Mutations in a minibinder against a Bacillota DUF386 domain-containing protein

Target sequence: MYFDNLNNLTPNDISHFADGIAKCLNYAKNNDLASFPCGHYEIDGDNVYLNIMEFETVPVEEKGWEAHRRFLDIHFILKGAEQIDVNFTPNMKPLNYLEANDFETFSGTANGTIFLKENDFLICYPTDAHRPGIAPEKPERIKKAMFKVAI

Starting binder, 63 residues: MEEEIKEKVKDYVKENYDIDIEPSDIKIIEVDGNIYLVSYEYNGRTHVFKVEGKTIEPLRVYR

This is the structural model for those sequences.
């Protein structure tokens, strides 16, 4: 996993990421995503895309653990704050893999907790189990971009 | 319970995406405990949402 703020990255820093990730980070630098309507946006066909979304964060006990095998995620906060708990899939108990939708579920405990604010981003690779959508304190409505990059 | 999940997705999509879809056009495609994966077709794409208790969020989109 990789956690940073987009404002800490130069164009040269972004160029060292894998091509699909660099496309997403450059897309975020070149567009005011917070002003985008919620919806689906293509960057490179079906291989690199994002969803702009709004939702209410919830207490941790309402969220489960997930990972994806065919895509990586980039969680990018546009408004508000999100807590994402993390671990590595080898440390987790696998429950189910819903292969048609590339969605795997787990049980276990966090070995890390990440607090994302505006322009913070978290890259979750296939071995990065994550529990997103958690309120750091009280539930609030947030806006986020979820980038998907085919592996 | 199935109709309740479809109505929640309909309301979420209208509120957040300003798209009108009918519950009859919404499919529950996966169920895993309290998690429902729910899909609909829009503009030539399949949109998949995760419904987990009170939360609804986009999961993936494909052609």

The site lay mostly on the target's strands and loops. Target M53, L98 and F103 offered nonpolar surface, while E42, D46, E62, K63, E66 and R141 supplied charges. The binder faced them with a helix, four strands and its C-terminal residue. All structures and outcomes here were computed, by predicting each complex and scoring its interface, and none was measured.

The first candidate was V48I+E52A. Binder V48 had only grazed target N101, whereas E52 had formed a salt bridge with target K63 and a hydrogen bond to the G64 backbone. The pair scored far below the starting design, which remained the incumbent, the best design so far. I48 rested against target N101, but A52 held no lasting contact. Losing the long polar side chain probably hurt, even though binder E57 took over the bridge, and I48 may have shared the blame.

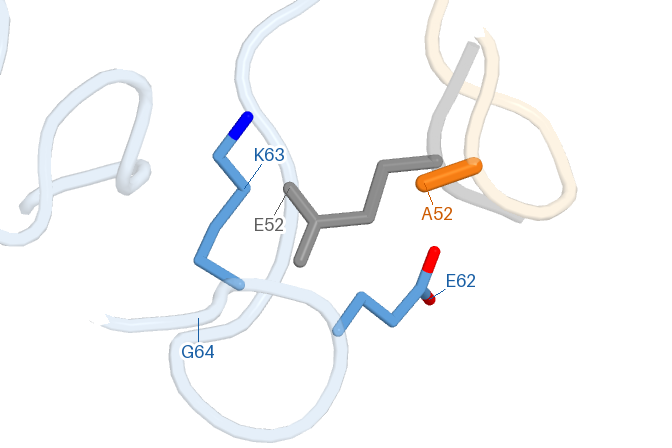
E52A beside target E62, K63 and G64, with the old side chain gray, the new one orange and target residues blue. Each close-up shows one of several predicted models, with close polar atoms joined by dashes; only those that persist from model to model count as bonds in the text.

In Y12H+K54R, the binder's tyrosine had hydrogen-bonded to the backbone of target E54, and its loop lysine had hardly reached target E62. This candidate scored above the start and became the incumbent. R54 lay against target V58 and formed a salt bridge with E62, while H12 only brushed target E54 and binder E15 lost its bridge to target R141. Arginine's reach and broad charged group seemed the likelier source of the gain, though the mutations were not separated.

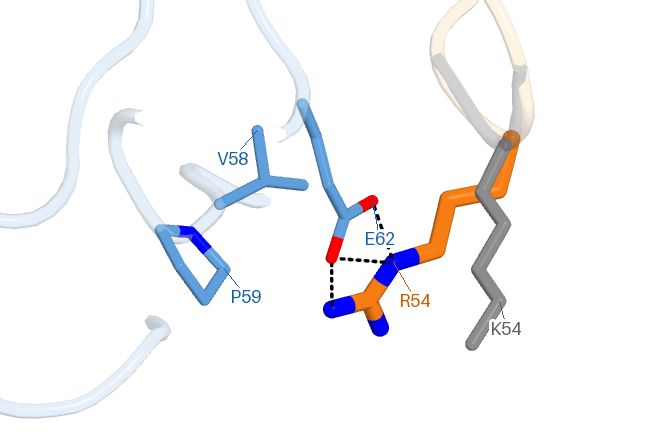
K54R with target V58, P59 and E62.

K50A+E52S shortened two charged side chains. Binder K50 had paired with target E66 and leaned on F103, and binder E52 had held target K63 and G64. The score fell far below the incumbent's. A50 scarcely met target F103, and S52 had no stable partner. Stripping contacts from this patch apparently outweighed any relief from removing a positive charge near target K63.

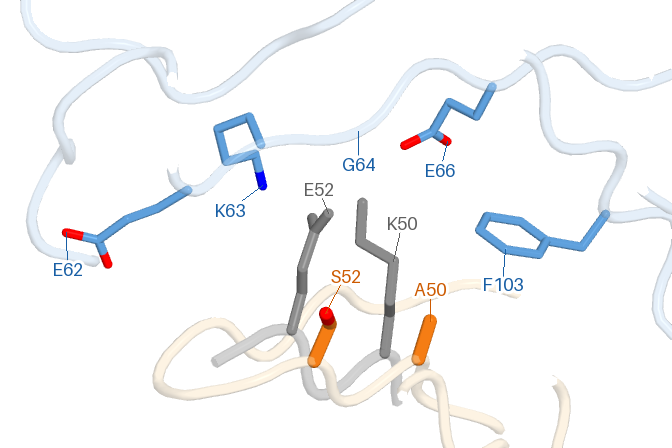
K50A+E52S with target E62, K63, G64, E66 and F103.

Next came Y17F+T55N. Binder Y17 had covered target C38 and G39, while T55 had touched target V58 and hydrogen-bonded to K63. It scored below the incumbent. F17 kept the same packing, and N55 bonded to target K63 but left V58. Either the missing tyrosine hydroxyl or the loss of threonine, which suits a strand, could have been responsible.

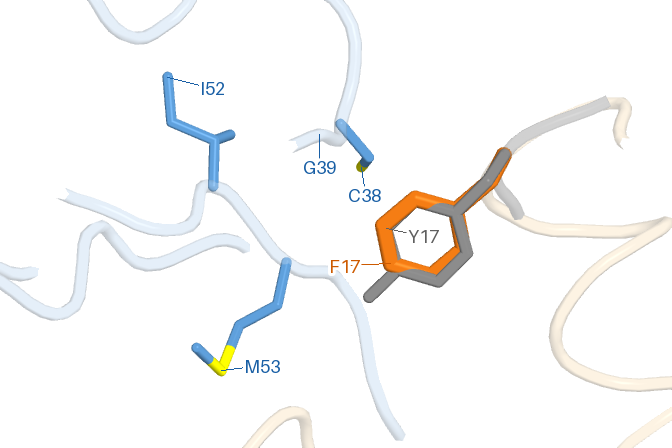
Y17F near target C38, G39, I52 and M53.

V48Q+L59F replaced the binder valine at the edge of target N101 and the leucine that sat on target F103. This pair landed far below the incumbent. Q48 hydrogen-bonded to target N101, and F59 spread across target H68, N101 and F103. However, binder L37 lost target L98, and binder R63 lost its bridge to target D46. The larger side chains may have disturbed the fit elsewhere.

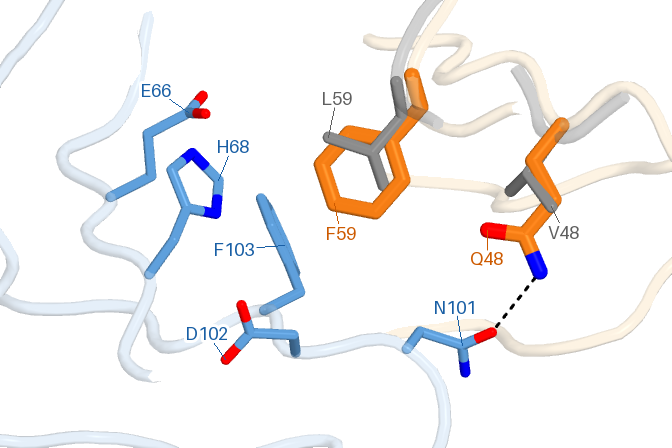
V48Q+L59F among target H68, N101 and F103.

R45Y+V61T changed two binder residues lying against target H40. R45 had also formed a salt bridge with target E42, and V61 a backbone hydrogen bond with target Y49. The candidate scored above the incumbent and replaced it, carrying Y12H+K54R along. Y45 contacted target H40 and E42 and hydrogen-bonded to the latter. T61 kept valine's contacts and added a hydrogen bond to target N51, plausibly because threonine offers a hydroxyl on a similar shape. Either mutation, or both, could have supplied the gain.

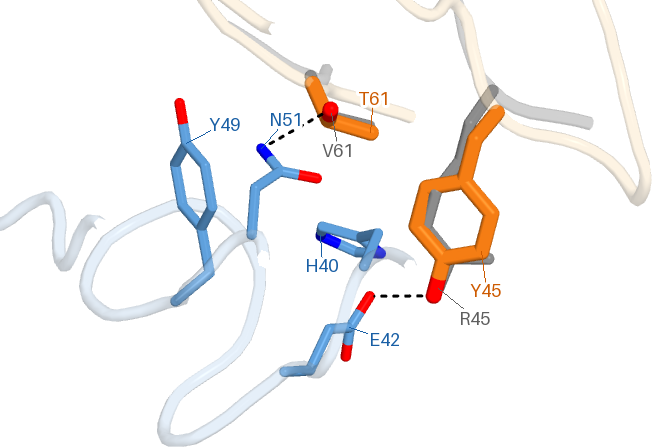
R45Y+V61T with target H40, E42, Y49 and N51.

Y17F+E30A altered the binder ring over target C38 and G39 and the glutamate resting on target L98. It came in below the new incumbent. F17 additionally reached target M53, and A30 nearly let go of target L98. Binder N16, R60 and R63 lost their existing hydrogen bonds, although other contacts appeared. A second loss involving Y17F suggested that the hydroxyl mattered, but no direct contact showed why.

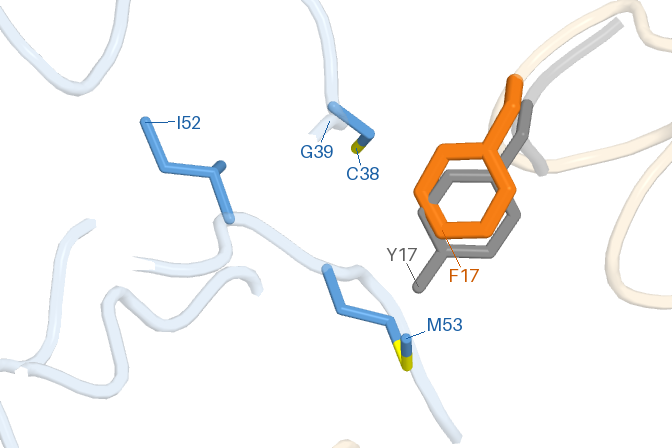
Y17F alongside target C38, G39 and M53.

Before N16T+P58V, binder N16 had hydrogen-bonded to target R141, and P58 had nestled against target N51 and M53. The result was about level with the incumbent, which stayed. T16 kept the bond and added packing with target C38 and E54, while V58 took over proline's contacts. Both replacements appeared to preserve the original roles.

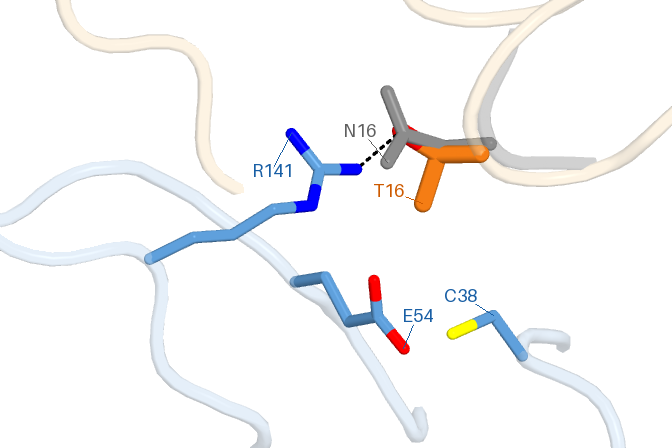
N16T with target C38, E54 and R141.

E30A+D32V removed two acids from the binder's first strand. E30 had touched target L98, and D32 had met target N96 and hydrogen-bonded to T105. The score was essentially unchanged, and neither mutation was kept. V32 lay against target N96 and L98, perhaps making up for the lost bond and for A30's weak contact.

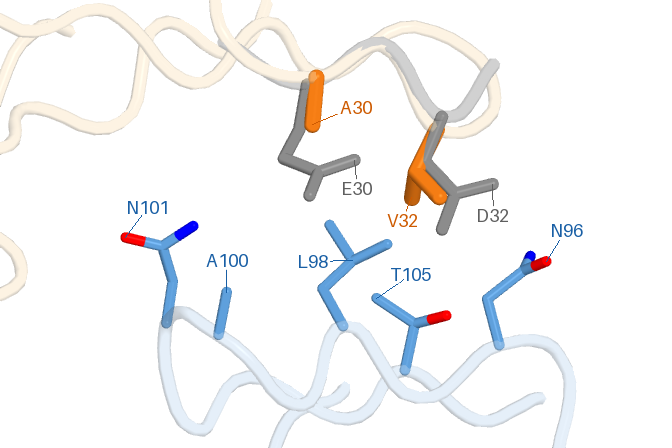
E30A+D32V facing target N96, L98 and T105.

In Y17W+R54N, the binder gave up the tyrosine on target C38 and G39 and the arginine spanning target V58 and E62. This scored below the incumbent. The larger W17 ring found no new partners, and N54 made no persistent contact. Loss of the arginine's packing and salt bridge was a likely cause, though tryptophan may also have cost something.

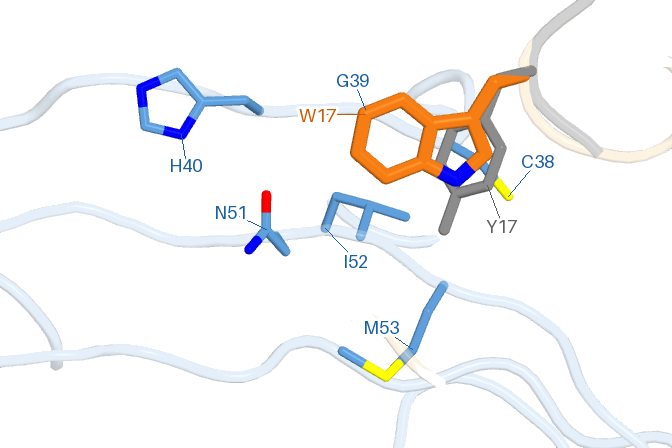
Y17W near target C38, G39, H40 and M53.

D32V+E57M exchanged the binder aspartate at target N96 and T105 and a glutamate that had sat near the like-charged target E66. The candidate roughly tied with the incumbent and was not carried forward. V32 again met target N96 and L98, and M57 settled on target M53 and F55, while binder T55 lost target V58. Added nonpolar contact and reduced repulsion may simply have balanced the losses.

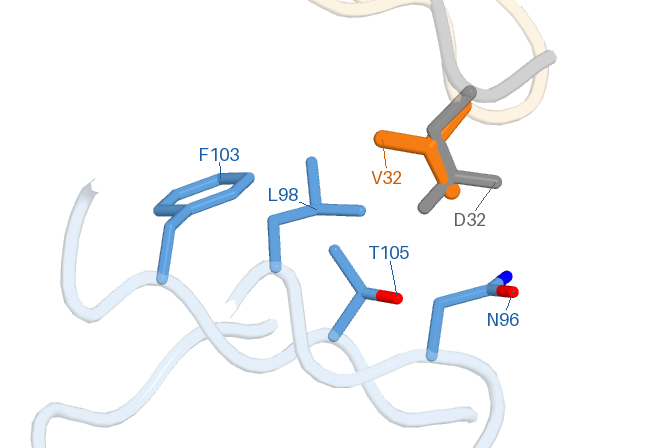
D32V with target N96, L98, F103 and T105.

L59R+R63E followed. Binder L59 had rested on target F103, and R63 had formed a salt bridge with target E42 and a backbone hydrogen bond with D46. The score dropped far below the incumbent's. R59 paired with target E66 but left F103 and approached the positive K148, and E63 made no lasting contact. Both changes looked costly, since one put a charge in place of nonpolar packing and the other put an acid beside two target acids.

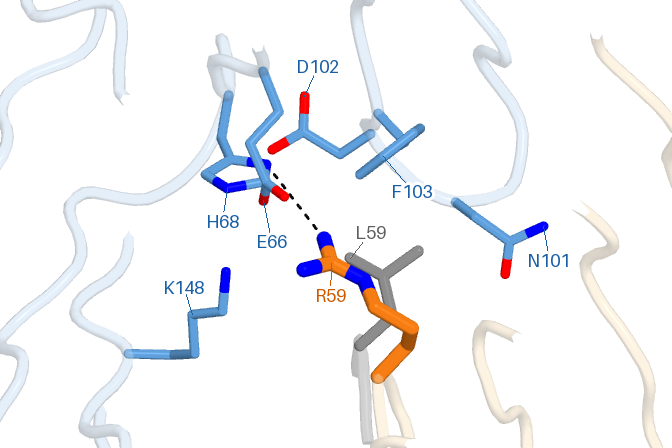
L59R among target E66, H68, F103 and K148.

Y17H+E57D revisited the binder ring on target C38 and G39 and the acid near target E66. It finished below the incumbent. H17 retained the packing and hydrogen-bonded to the target C38 backbone, and D57 formed a salt bridge with target K63. These local gains did not explain the result, though the hydrogen bonds lost at binder N16, R60 and R63 may have contributed.

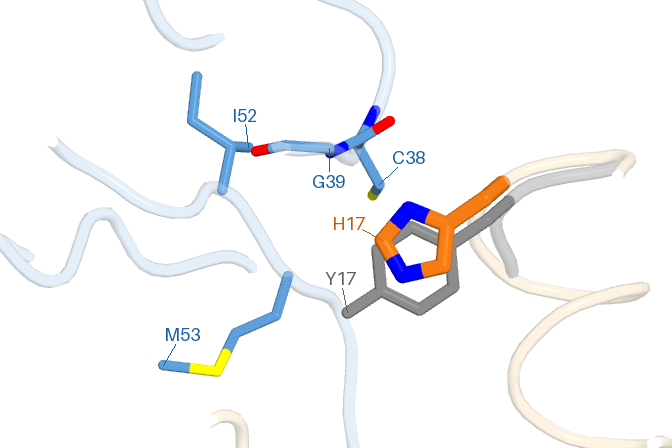
Y17H beside target C38, G39, I52 and M53.

V48I+I56V concerned binder residues that had only skimmed target N101 and F55, respectively. Together they scored below the incumbent. I48 pressed against target N101, V56 lost contact, and binder N16 switched its hydrogen bond from target R141 to the E54 backbone. The contacts gave no clear reason, and packing within the binder may have been involved.

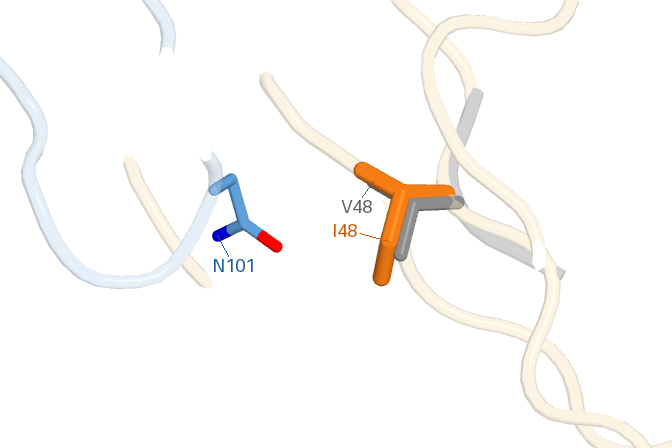
V48I next to target N101.

For V48A+R60L, binder V48 had been marginal at target N101, whereas R60 had lain along N101 and hydrogen-bonded to it and to the target A100 backbone. The outcome was a score below the incumbent's. A48 remained marginal, and L60 contacted target F71, N101 and K148. Leucine's packing probably failed to repay the lost hydrogen bonds, although a cost from alanine could not be excluded.

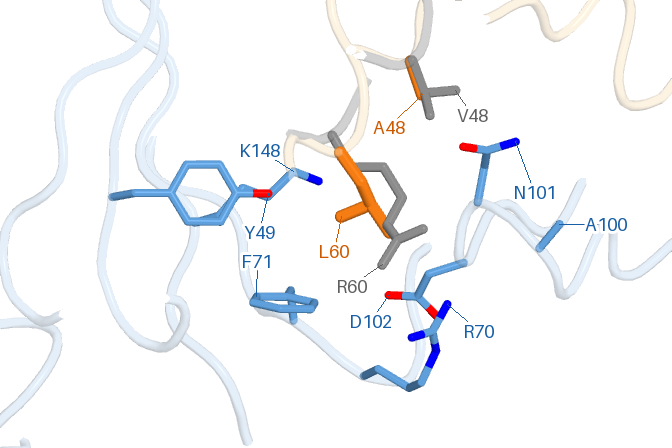
V48A+R60L with target F71, A100, N101 and K148.

N16T+E52Q changed the binder's partners for target R141 and for target K63 and G64. It scored about even with the incumbent, which was retained. T16 again kept its bond and touched target C38 and E54, while Q52 only grazed target E62, K63 and G64. The salt bridge at binder position 52 thus seemed dispensable here. Either a long polar side chain sufficed or T16 compensated.

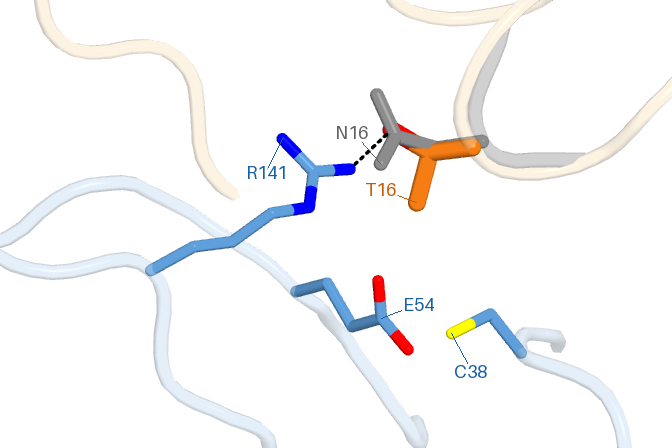
N16T against target C38, E54 and R141.

R54S+R63L replaced two binder arginines, which had formed salt bridges with target E62 and E42, respectively. The candidate scored below the incumbent. S54 hydrogen-bonded to target E62 but no longer covered V58, and L63 kept only the backbone bond to target D46. The loss of charge pairing was the likely explanation.

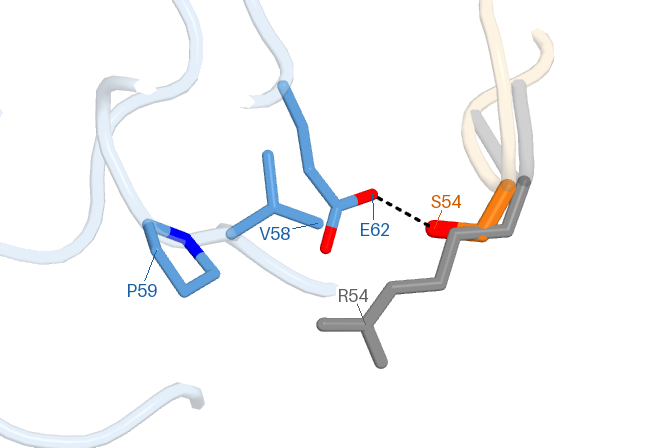
R54S with target V58, P59 and E62.

The best design overall was Y12H+R45Y+K54R+V61T, which scored above the start and had a confidently predicted interface.

Final binder: MEEEIKEKVKDHVKENYDIDIEPSDIKIIEVDGNIYLVSYEYNGYTHVFKVEGRTIEPLRTYR

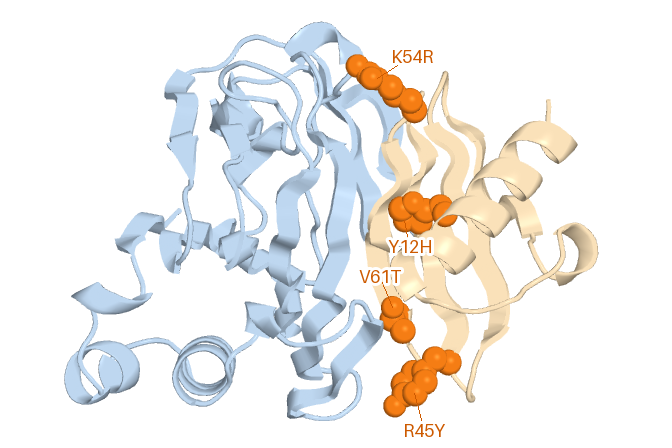
The final complex, with the target pale blue, the binder pale orange and the side chains that differ from the start as orange spheres.

The predictions favored a binder that placed aliphatic I35, L37 and L59 around target F103 and met the target's acids with positive side chains: K50 at target E66, R54 at target E62 and R63 at target E42. They also favored hydrogen bonding from binder Y45 to target E42, from T61 to target N51, and from R60 to target A100 and N101. Tyrosine was preferred at binder position 17, over target C38 and G39, along with valine at binder position 48 and a long polar residue at 52. Because mutations came in pairs, each of these preferences remained an inference.

The binder tolerated T16, V32, M57 and V58 in the combinations tried, without predicted benefit. The predictions argued against shortening binder K50 and E52, putting a ring or a charge at 59, swapping the ring at 17, changing V48, or removing the arginines at 54, 60 and 63. Extra contacts alone did not reliably improve predicted binding, particularly when established ones were lost.